# Minibinder design against a Fictibacillus YpoC-like domain-containing protein

Target, the YpoC-like domain-containing protein from Fictibacillus: MNHPLFFSKDNKQEEFPFQEDLEGKSSSPEQLQHKFDQWKTERERIRQLFSERKLQEARKPMIDQLSCFIQALYWANKRRVDNLVQWQDTVASLPVKPVNTVERLEMIFNRPAHFTAWIQLNELFSEMEKKVAGYSRFPRQE

Starting binder: PLAGLSPRELARRRWLVEFFRRIIRLFMEGGDYDELEMVVEELDEEEMRIFAEAFDEYLRERRRRQ

Predicted complex (target, then binder):
């Protein structure tokens, strides 16, 4: 069953957050780097919403950035986000990921409009970017 | 107590302690006390106990450096 945060019954098909993945777009180094750059552009604005205790206003941009991280995570592992039915098993199997990614994502999924979710997402983005940079320098060791 | 927790539950608790320790260290040493307040305001009862454990560990660590 797909995750309700991203596949709400109220959303139209054009608002599907993983539209790029459905269209077969993914995984170029430039497209992947763009996902990391989106967070860097948005993270301070979202932090300000939390500092002003505007939690309801922070919810949508947090979910948007969470989808952005999921895309980066899958794209870095040469996968498209075509569903999140058994995402815990899929993510657990990914070779390029932050430590404890499943547990950390579950905490964000449960309470995306919380400041600790923002902190956790910021750490996940930073760690993922570093792993991608390290992987790109040493793509294979046989 | 920790007795009866599954291996998965213990692993979750461990990374949460480490997460709170990092947050506490960052904000305490940066003087960012409003950010710590924002964190504490959203914690449930279990999370508050874990946060307090992490805070005690931070205070003990800080004393050793002095």
């Amino acid at each position: 069953m797909n995750h309700p945060l991203f596949f709400s019954k109220d959303n139209k098909q054009e608002e599907f957050p993983f539209q790029e993945d459905l269209e077969g777009k993914s995984s170029s180094p430039e497209q992947l780097q763009h996902k990391f750059d989106q967070w860097k552009t948005e993270r301070e604005r979202i932090r300000q919403l939390f500092s002003e205790r505007k939690l309801q206003e922070a919810r949508k941009p947090m979910i948007d950035q969470l989808s952005c991280f999921i895309q980066a995570l899958y794209w870095a592992n040469k996968r498209r986000v075509d569903n999140l039915v058994q995402w815990q098993d899929t993510v657990a199997s990914l070779p390029v990921k932050p430590v404890n990614t499943v547990e950390r994502l579950e905490m964000i999924f449960n309470r995306p409009a919380h400041f600790t979710a923002w902190i956790q997402l910021n750490e996940l983005f930073s760690e993922m970017e570093k792993k991608v940079a390290g992987y790109s320098r040493f793509p294979r060791q046989e | 107590p920790l007795a009866g927790l599954s291996p998965r539950e213990l692993a979750r608790r461990r990374w949460l302690v480490e997460f709170f320790r990092r947050i506490i260290r960052l904000f305490m040493e940066g003087g960012d006390y409003d950010e710590l307040e924002m964190v504490v305001e959203e914690l449930d009862e279990e999370e508050m106990r874990i946060f307090a454990e992490a805070f005690d560990e931070y205070l003990r660590e800080r004393r050793r450096r002095q």

Structures and binding outcomes here are all computed, and none is measured.

Candidate 1. The interaction made by p.Met38Ala/p.Glu42Arg/p.Glu47Leu is predicted to be far weaker than the starting design's. No reliable binding pose emerges. Previously, binder Met38 lay against target Phe50, Ser51 and Phe115, Glu42 hydrogen-bonded to target His114, Phe115 and Thr116, and Glu47 paired with target Arg111. Any of these could matter.

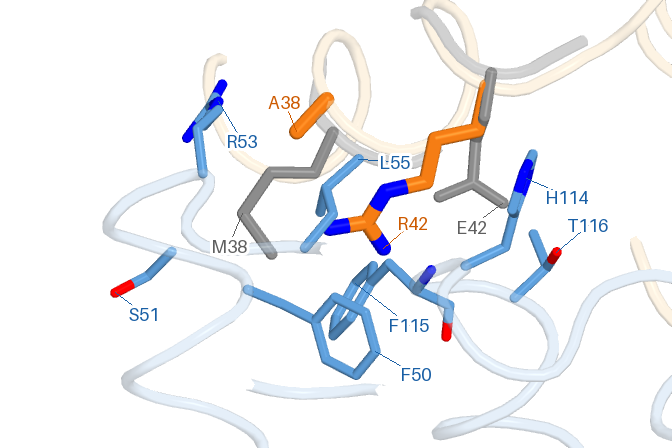
Binder p.Glu42Arg and p.Met38Ala, superimposed on the earlier pose near target Phe50, His114 and Phe115, with old side chains gray, new ones orange and target residues blue. The close-ups each come from a single predicted structure, whose polar contacts are dashed; some don't hold up in repeat predictions, and the text doesn't count them.

Candidate 2. Status of p.Ile23Met/p.Glu37Lys: predicted affinity about unchanged. Binder Met23 keeps isoleucine's hydrophobic contact with target Ile119, and position 37 only grazes target Arg53 with either charge. The starting design stays.

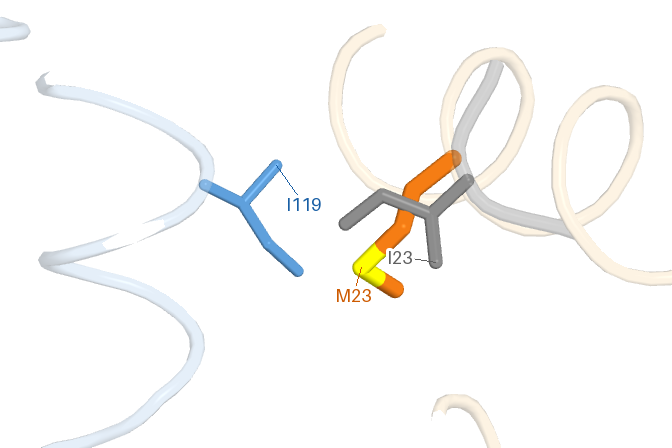
Binder p.Ile23Met beside target Ile119.

Candidate 3. For p.Arg12Lys/p.Ile23Pro, the computed binding verdict is strongly unfavorable. Neither new residue holds a target contact, and binder Arg22 and Phe27 lose target Glu123 and Phe115, respectively. Besides giving up the contact with target Ile119, proline may distort the binder's first helix.

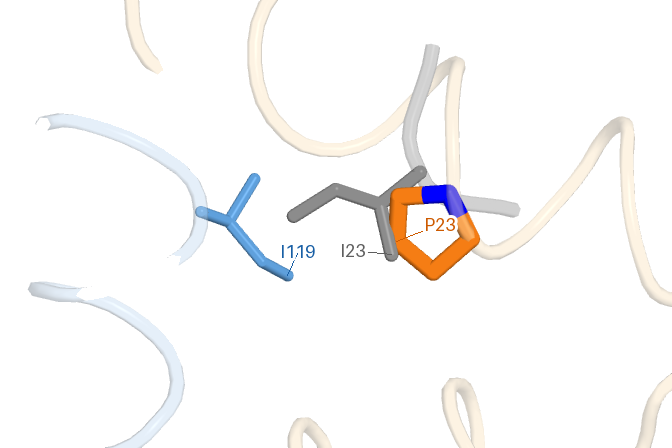
Binder p.Ile23Pro beside target Ile119.

Candidate 4. The p.Phe19Met/p.Phe27Trp replacements reduce predicted affinity. Binder Met19 keeps target Thr116 and Ile119 but loses Gln120, while Trp27 leaves target Phe115 and Ile119. The original phenylalanines may fit this surface more closely.

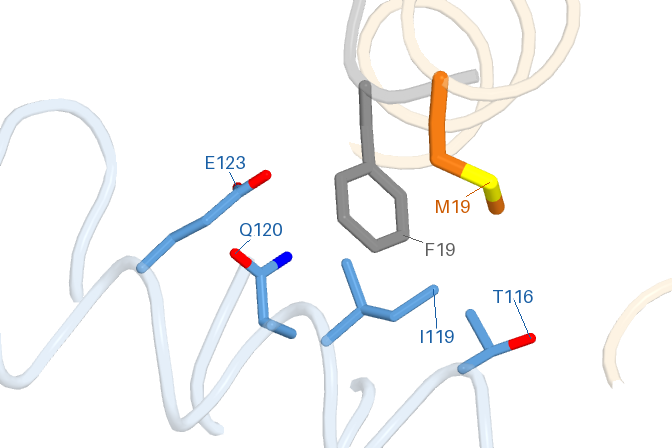
Binder p.Phe19Met near target Thr116, Ile119 and Gln120.

Candidate 5. The modelled interaction of p.Glu37Lys/p.Met38Ile gains strength over the starting design. Binder position 38 trades target Phe50 for Arg53 while keeping Ser51 and Phe115, and binder Glu35 gains a hydrogen bond to target Ser51. Binder Lys37 remains peripheral, so the branched isoleucine's fit is a plausible explanation, though it is not tested alone. Both replacements carry forward.

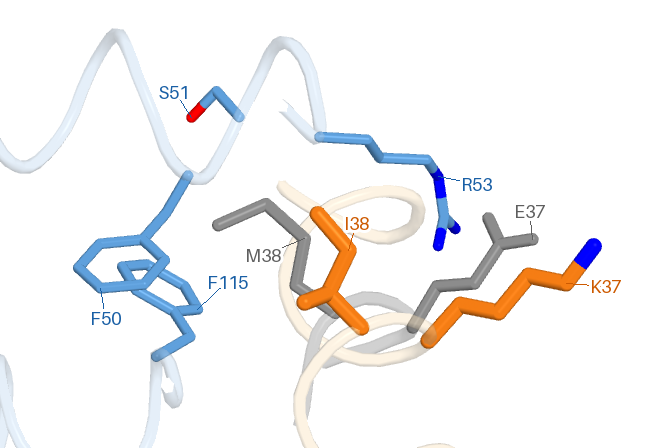
Binder p.Met38Ile and p.Glu37Lys near target Phe50, Ser51, Arg53 and Phe115.

Candidate 6. Status of p.Trp15Val/p.Glu35Leu: predicted affinity improved over the best design so far. Binder position 15 shifts from target Asn100, Arg104 and Met107 to Asn100 and Glu103, and binder Arg12 gains a salt bridge to target Glu106. Binder Leu35 gives up polar bonds to target Arg47 and Ser51 but stays on Phe115, whose ring may prefer a nonpolar neighbor. Both replacements are kept.

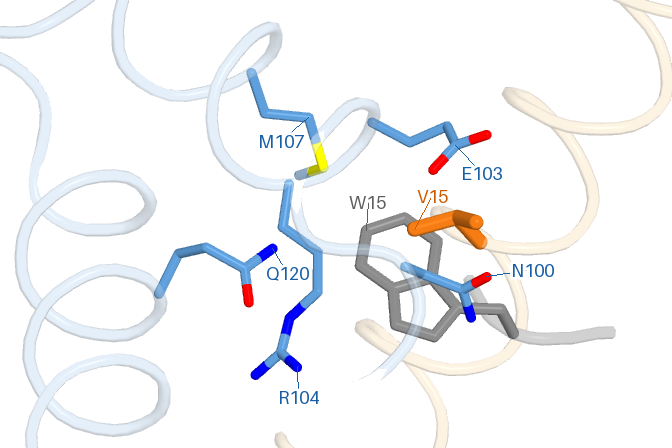
Binder p.Trp15Val near target Asn100, Glu103, Arg104 and Met107.

Candidate 7. For p.Phe27Val/p.Glu41Gln, the predicted verdict is unfavorable. Binder Val27 seems too short to reach target Phe115 and Ile119. Binder Gln41 also turns a salt bridge with target Arg53 into a hydrogen bond, so either change could contribute.

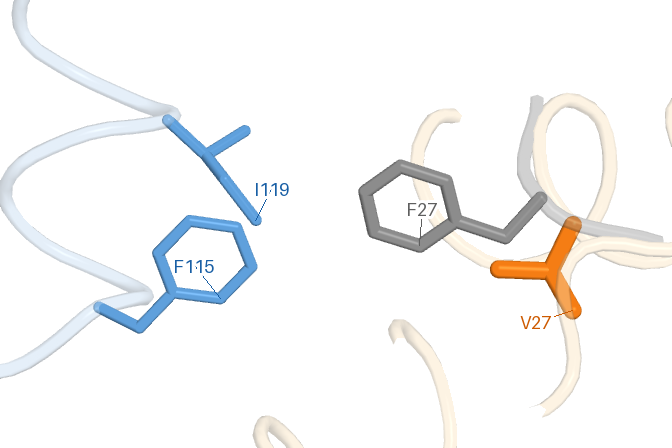
Binder p.Phe27Val near target Phe115 and Ile119.

Candidate 8. The p.Phe27Asp/p.Leu35Phe/p.Glu42Gly replacements sharply reduce computed affinity. Binder Phe35 covers target Phe115 and Ile119, which Asp27 abandons. Binder Gly42 bonds through its backbone to target Arg111 and His114, but lacks the carboxylate that suits the backbone of target Phe115 and Thr116.

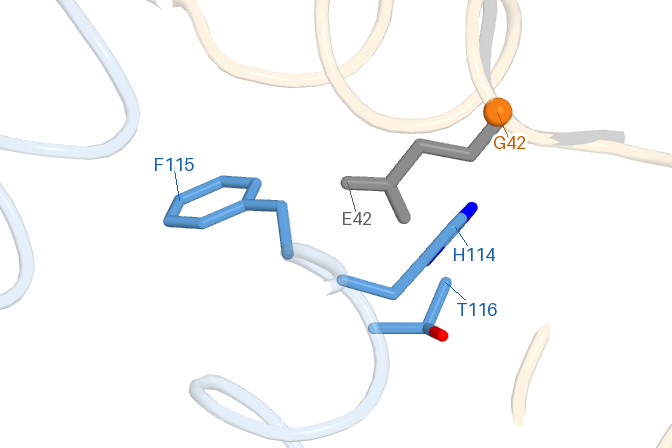
Binder p.Glu42Gly near target His114, Phe115 and Thr116.

Candidate 9. The interaction made by p.Leu35Ala/p.Ile38Ala loses much of its predicted strength. Both alanines still touch target Phe115, but binder position 38 loses target Ser51 and Arg53, and binder Phe27 loses target Phe115. Smaller side chains probably leave this cluster underfilled.

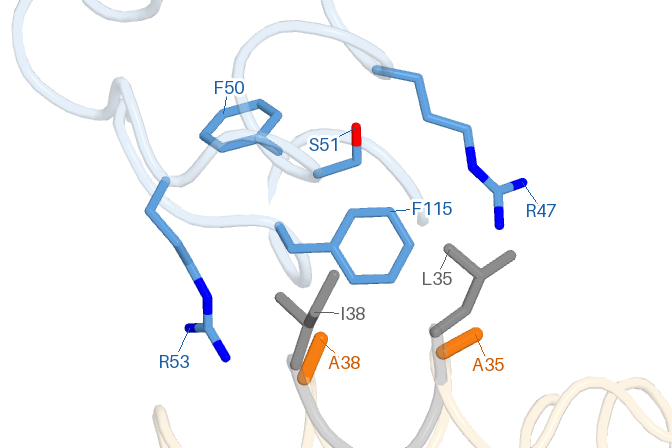
Binder p.Ile38Ala and p.Leu35Ala near target Ser51, Arg53 and Phe115.

Candidate 10. Status of p.Phe19Leu/p.Glu42Lys: expected affinity greatly diminished. Binder Leu19 only brushes target Met107, Thr116, Ile119 and Gln120, where the ring had rested. Binder Lys42, whose side chain cannot accept hydrogen bonds, loses those to target Phe115 and Thr116.

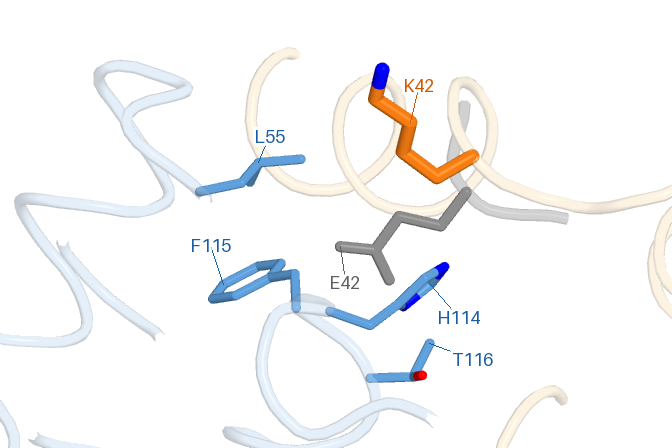
Binder p.Glu42Lys near target His114, Phe115 and Thr116.

Candidate 11. For p.Arg8Lys/p.Val39Asp, the modelled verdict is strongly unfavorable. Binder Lys8 loses arginine's salt bridge to target Glu106. Binder Asp39 adds hydrogen bonds to target Phe115 and Thr116, where valine simply packed, but binder Ile38 loses packing and Glu41 its salt bridge. Burying a second carboxylate near binder Glu42 may cost more than the new bonds return.

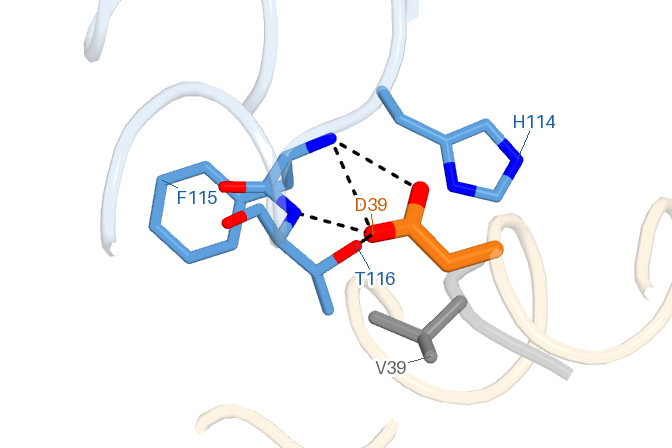
Binder p.Val39Asp near target His114, Phe115 and Thr116, with the old binder superimposed on the new pose.

Candidate 12. The p.Arg12Asp/p.Glu18Asp/p.Arg49Lys replacements are roughly neutral for predicted affinity. Binder positions 18 and 49 make no lasting target contact. Position 12 exchanges its salt bridge to target Glu106 for a like charge near target Glu103, suggesting that the bridge is dispensable. The best design so far stands.

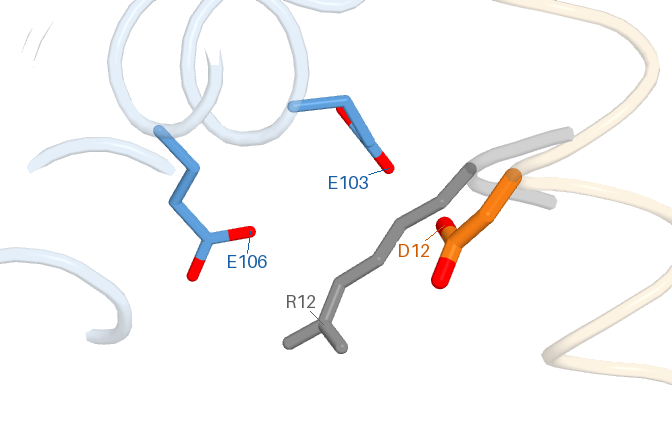
Binder p.Arg12Asp near target Glu103 and Glu106.

Candidate 13. The computed interaction of p.Arg8Asp/p.Arg22Ala/p.Glu41Lys is far weaker than that of the best design so far. Salt bridges to target Glu106, Glu123 and Arg53 disappear together, and binder Lys41 probably repels that arginine.

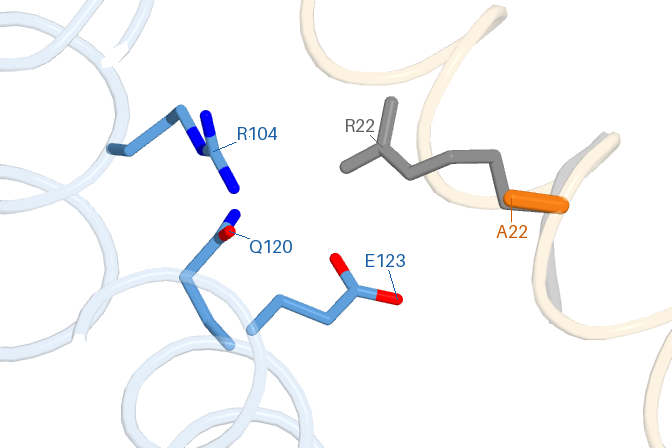
Binder p.Arg22Ala near target Arg104, Gln120 and Glu123.

Candidate 14. Status of p.Ala11Lys/p.Arg12Phe/p.Asp32Arg: predicted affinity improved. Binder Lys11 forms a salt bridge with target Glu103, which alanine hardly reached. Binder Phe12 swaps the bridge to target Glu106 for packing against target Glu103 and Met107. These gains may outweigh the like charge that binder Arg32 brings near target Arg47. All three carry forward.

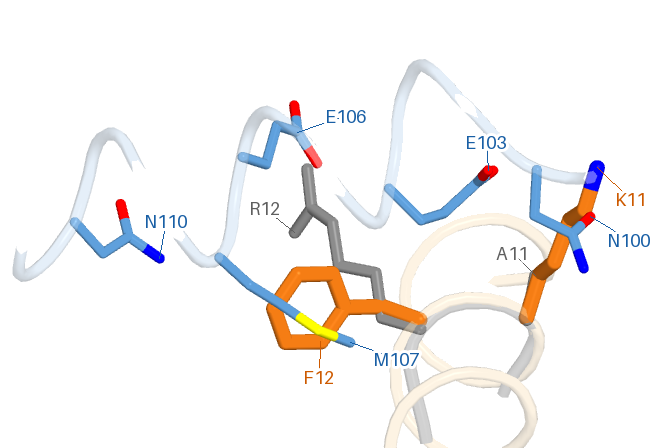
Binder p.Arg12Phe and p.Ala11Lys near target Glu103, Glu106 and Met107.

Candidate 15. For p.Arg22Phe/p.Phe27Ser/p.Leu35Gly, the predicted verdict is strongly unfavorable. The pose is too uncertain to show new contacts. The replacements remove the charge that paired with target Glu123 and two hydrophobic side chains around target Phe115, and glycine may also loosen the binder's second helix.

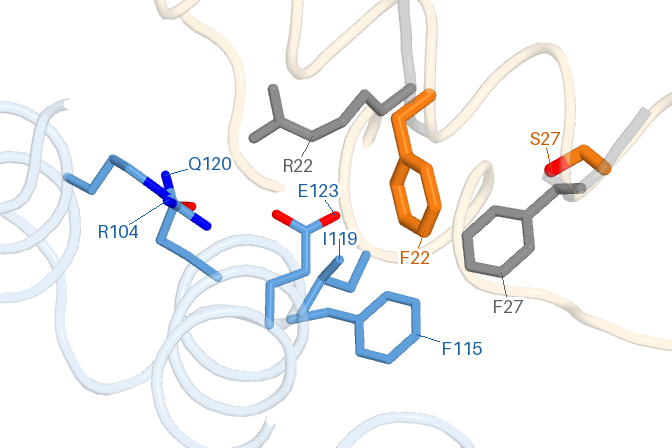
Binder p.Arg22Phe and p.Phe27Ser, superimposed on the earlier pose near target Phe115, Ile119 and Glu123.

Candidate 16. The p.Arg22Thr/p.Phe27Trp replacements greatly reduce modelled affinity. This time binder Trp27 retains target Phe115 and Ile119, while Thr22 loses the salt bridge to target Glu123. That loss is a plausible cause, although tryptophan's bulk cannot be excluded.

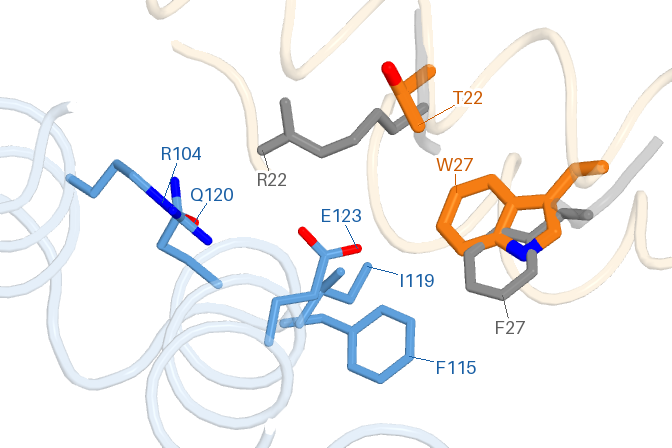
Binder p.Phe27Trp and p.Arg22Thr near target Phe115, Ile119 and Glu123.

Candidate 17. The interaction made by p.Lys11Arg/p.Leu35Val is predicted to weaken greatly. Binder Arg11 still pairs with target Glu103 and Val35 still touches target Phe115, so their own contacts do not explain it. Binder Phe27, however, loses target Phe115 and Ile119, suggesting an indirect shift in packing.

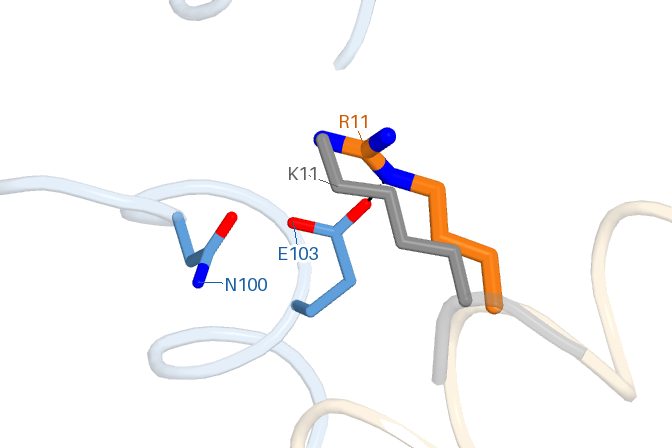
Binder p.Lys11Arg near target Asn100 and Glu103.

Candidate 18. Status of p.Lys11Arg/p.Glu41Gln/p.Glu42Met: computed affinity sharply diminished. No dependable pose is found. The likely cost is the loss of two carboxylates, one pairing with target Arg53 and the other bonding to target Phe115 and Thr116, though binder Arg11 may contribute.

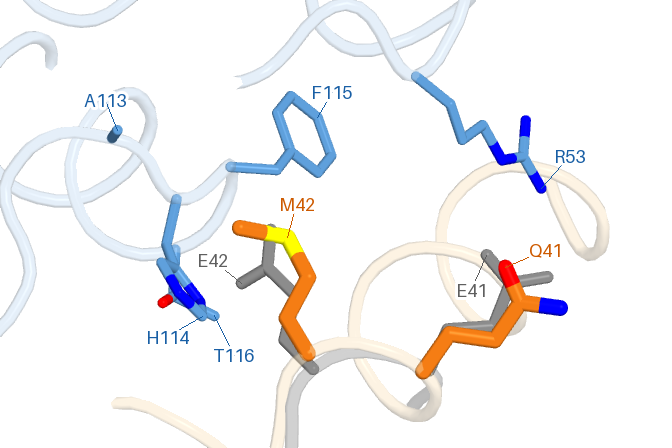
Binder p.Glu42Met and p.Glu41Gln, superimposed on the earlier pose near target Arg53, Phe115 and Thr116.

The best design overall is candidate 14, which accumulates p.Ala11Lys/p.Arg12Phe/p.Trp15Val/p.Asp32Arg/p.Glu35Leu/p.Glu37Lys/p.Met38Ile. It is predicted to bind far better than the start, with a confidently modelled interface.

Final binder: PLAGLSPRELKFRRVLVEFFRRIIRLFMEGGRYDLLKIVVEELDEEEMRIFAEAFDEYLRERRRRQ

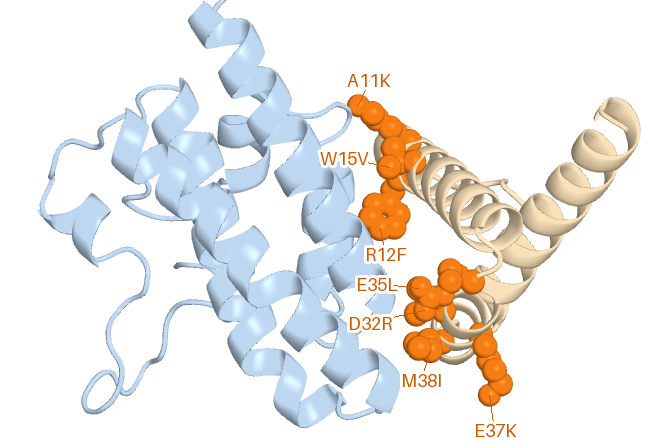
The final complex, with the target pale blue, the binder pale orange and side chains that differ from the start as orange spheres.

The predictions favor a well-filled hydrophobic cluster around target Phe115, Thr116 and Ile119, supplied by binder Phe19, Ile23, Phe27, Leu35, Ile38 and Val39. Beside it they favor binder Glu42, which hydrogen-bonds to the backbone of target Phe115 and Thr116, and salt bridges from binder Arg22 to target Glu123 and from binder Glu41 to target Arg53. Along target Asn100, Glu103 and Met107, the favored binder combination is a positive Lys11, an aromatic Phe12 and a compact Val15.

They argue against shrinking or charging the cluster, replacing binder Phe27 or Glu42, removing the charges at binder positions 22 and 41, and putting proline within the first helix. Because every candidate combines replacements, each single-position preference remains an inference.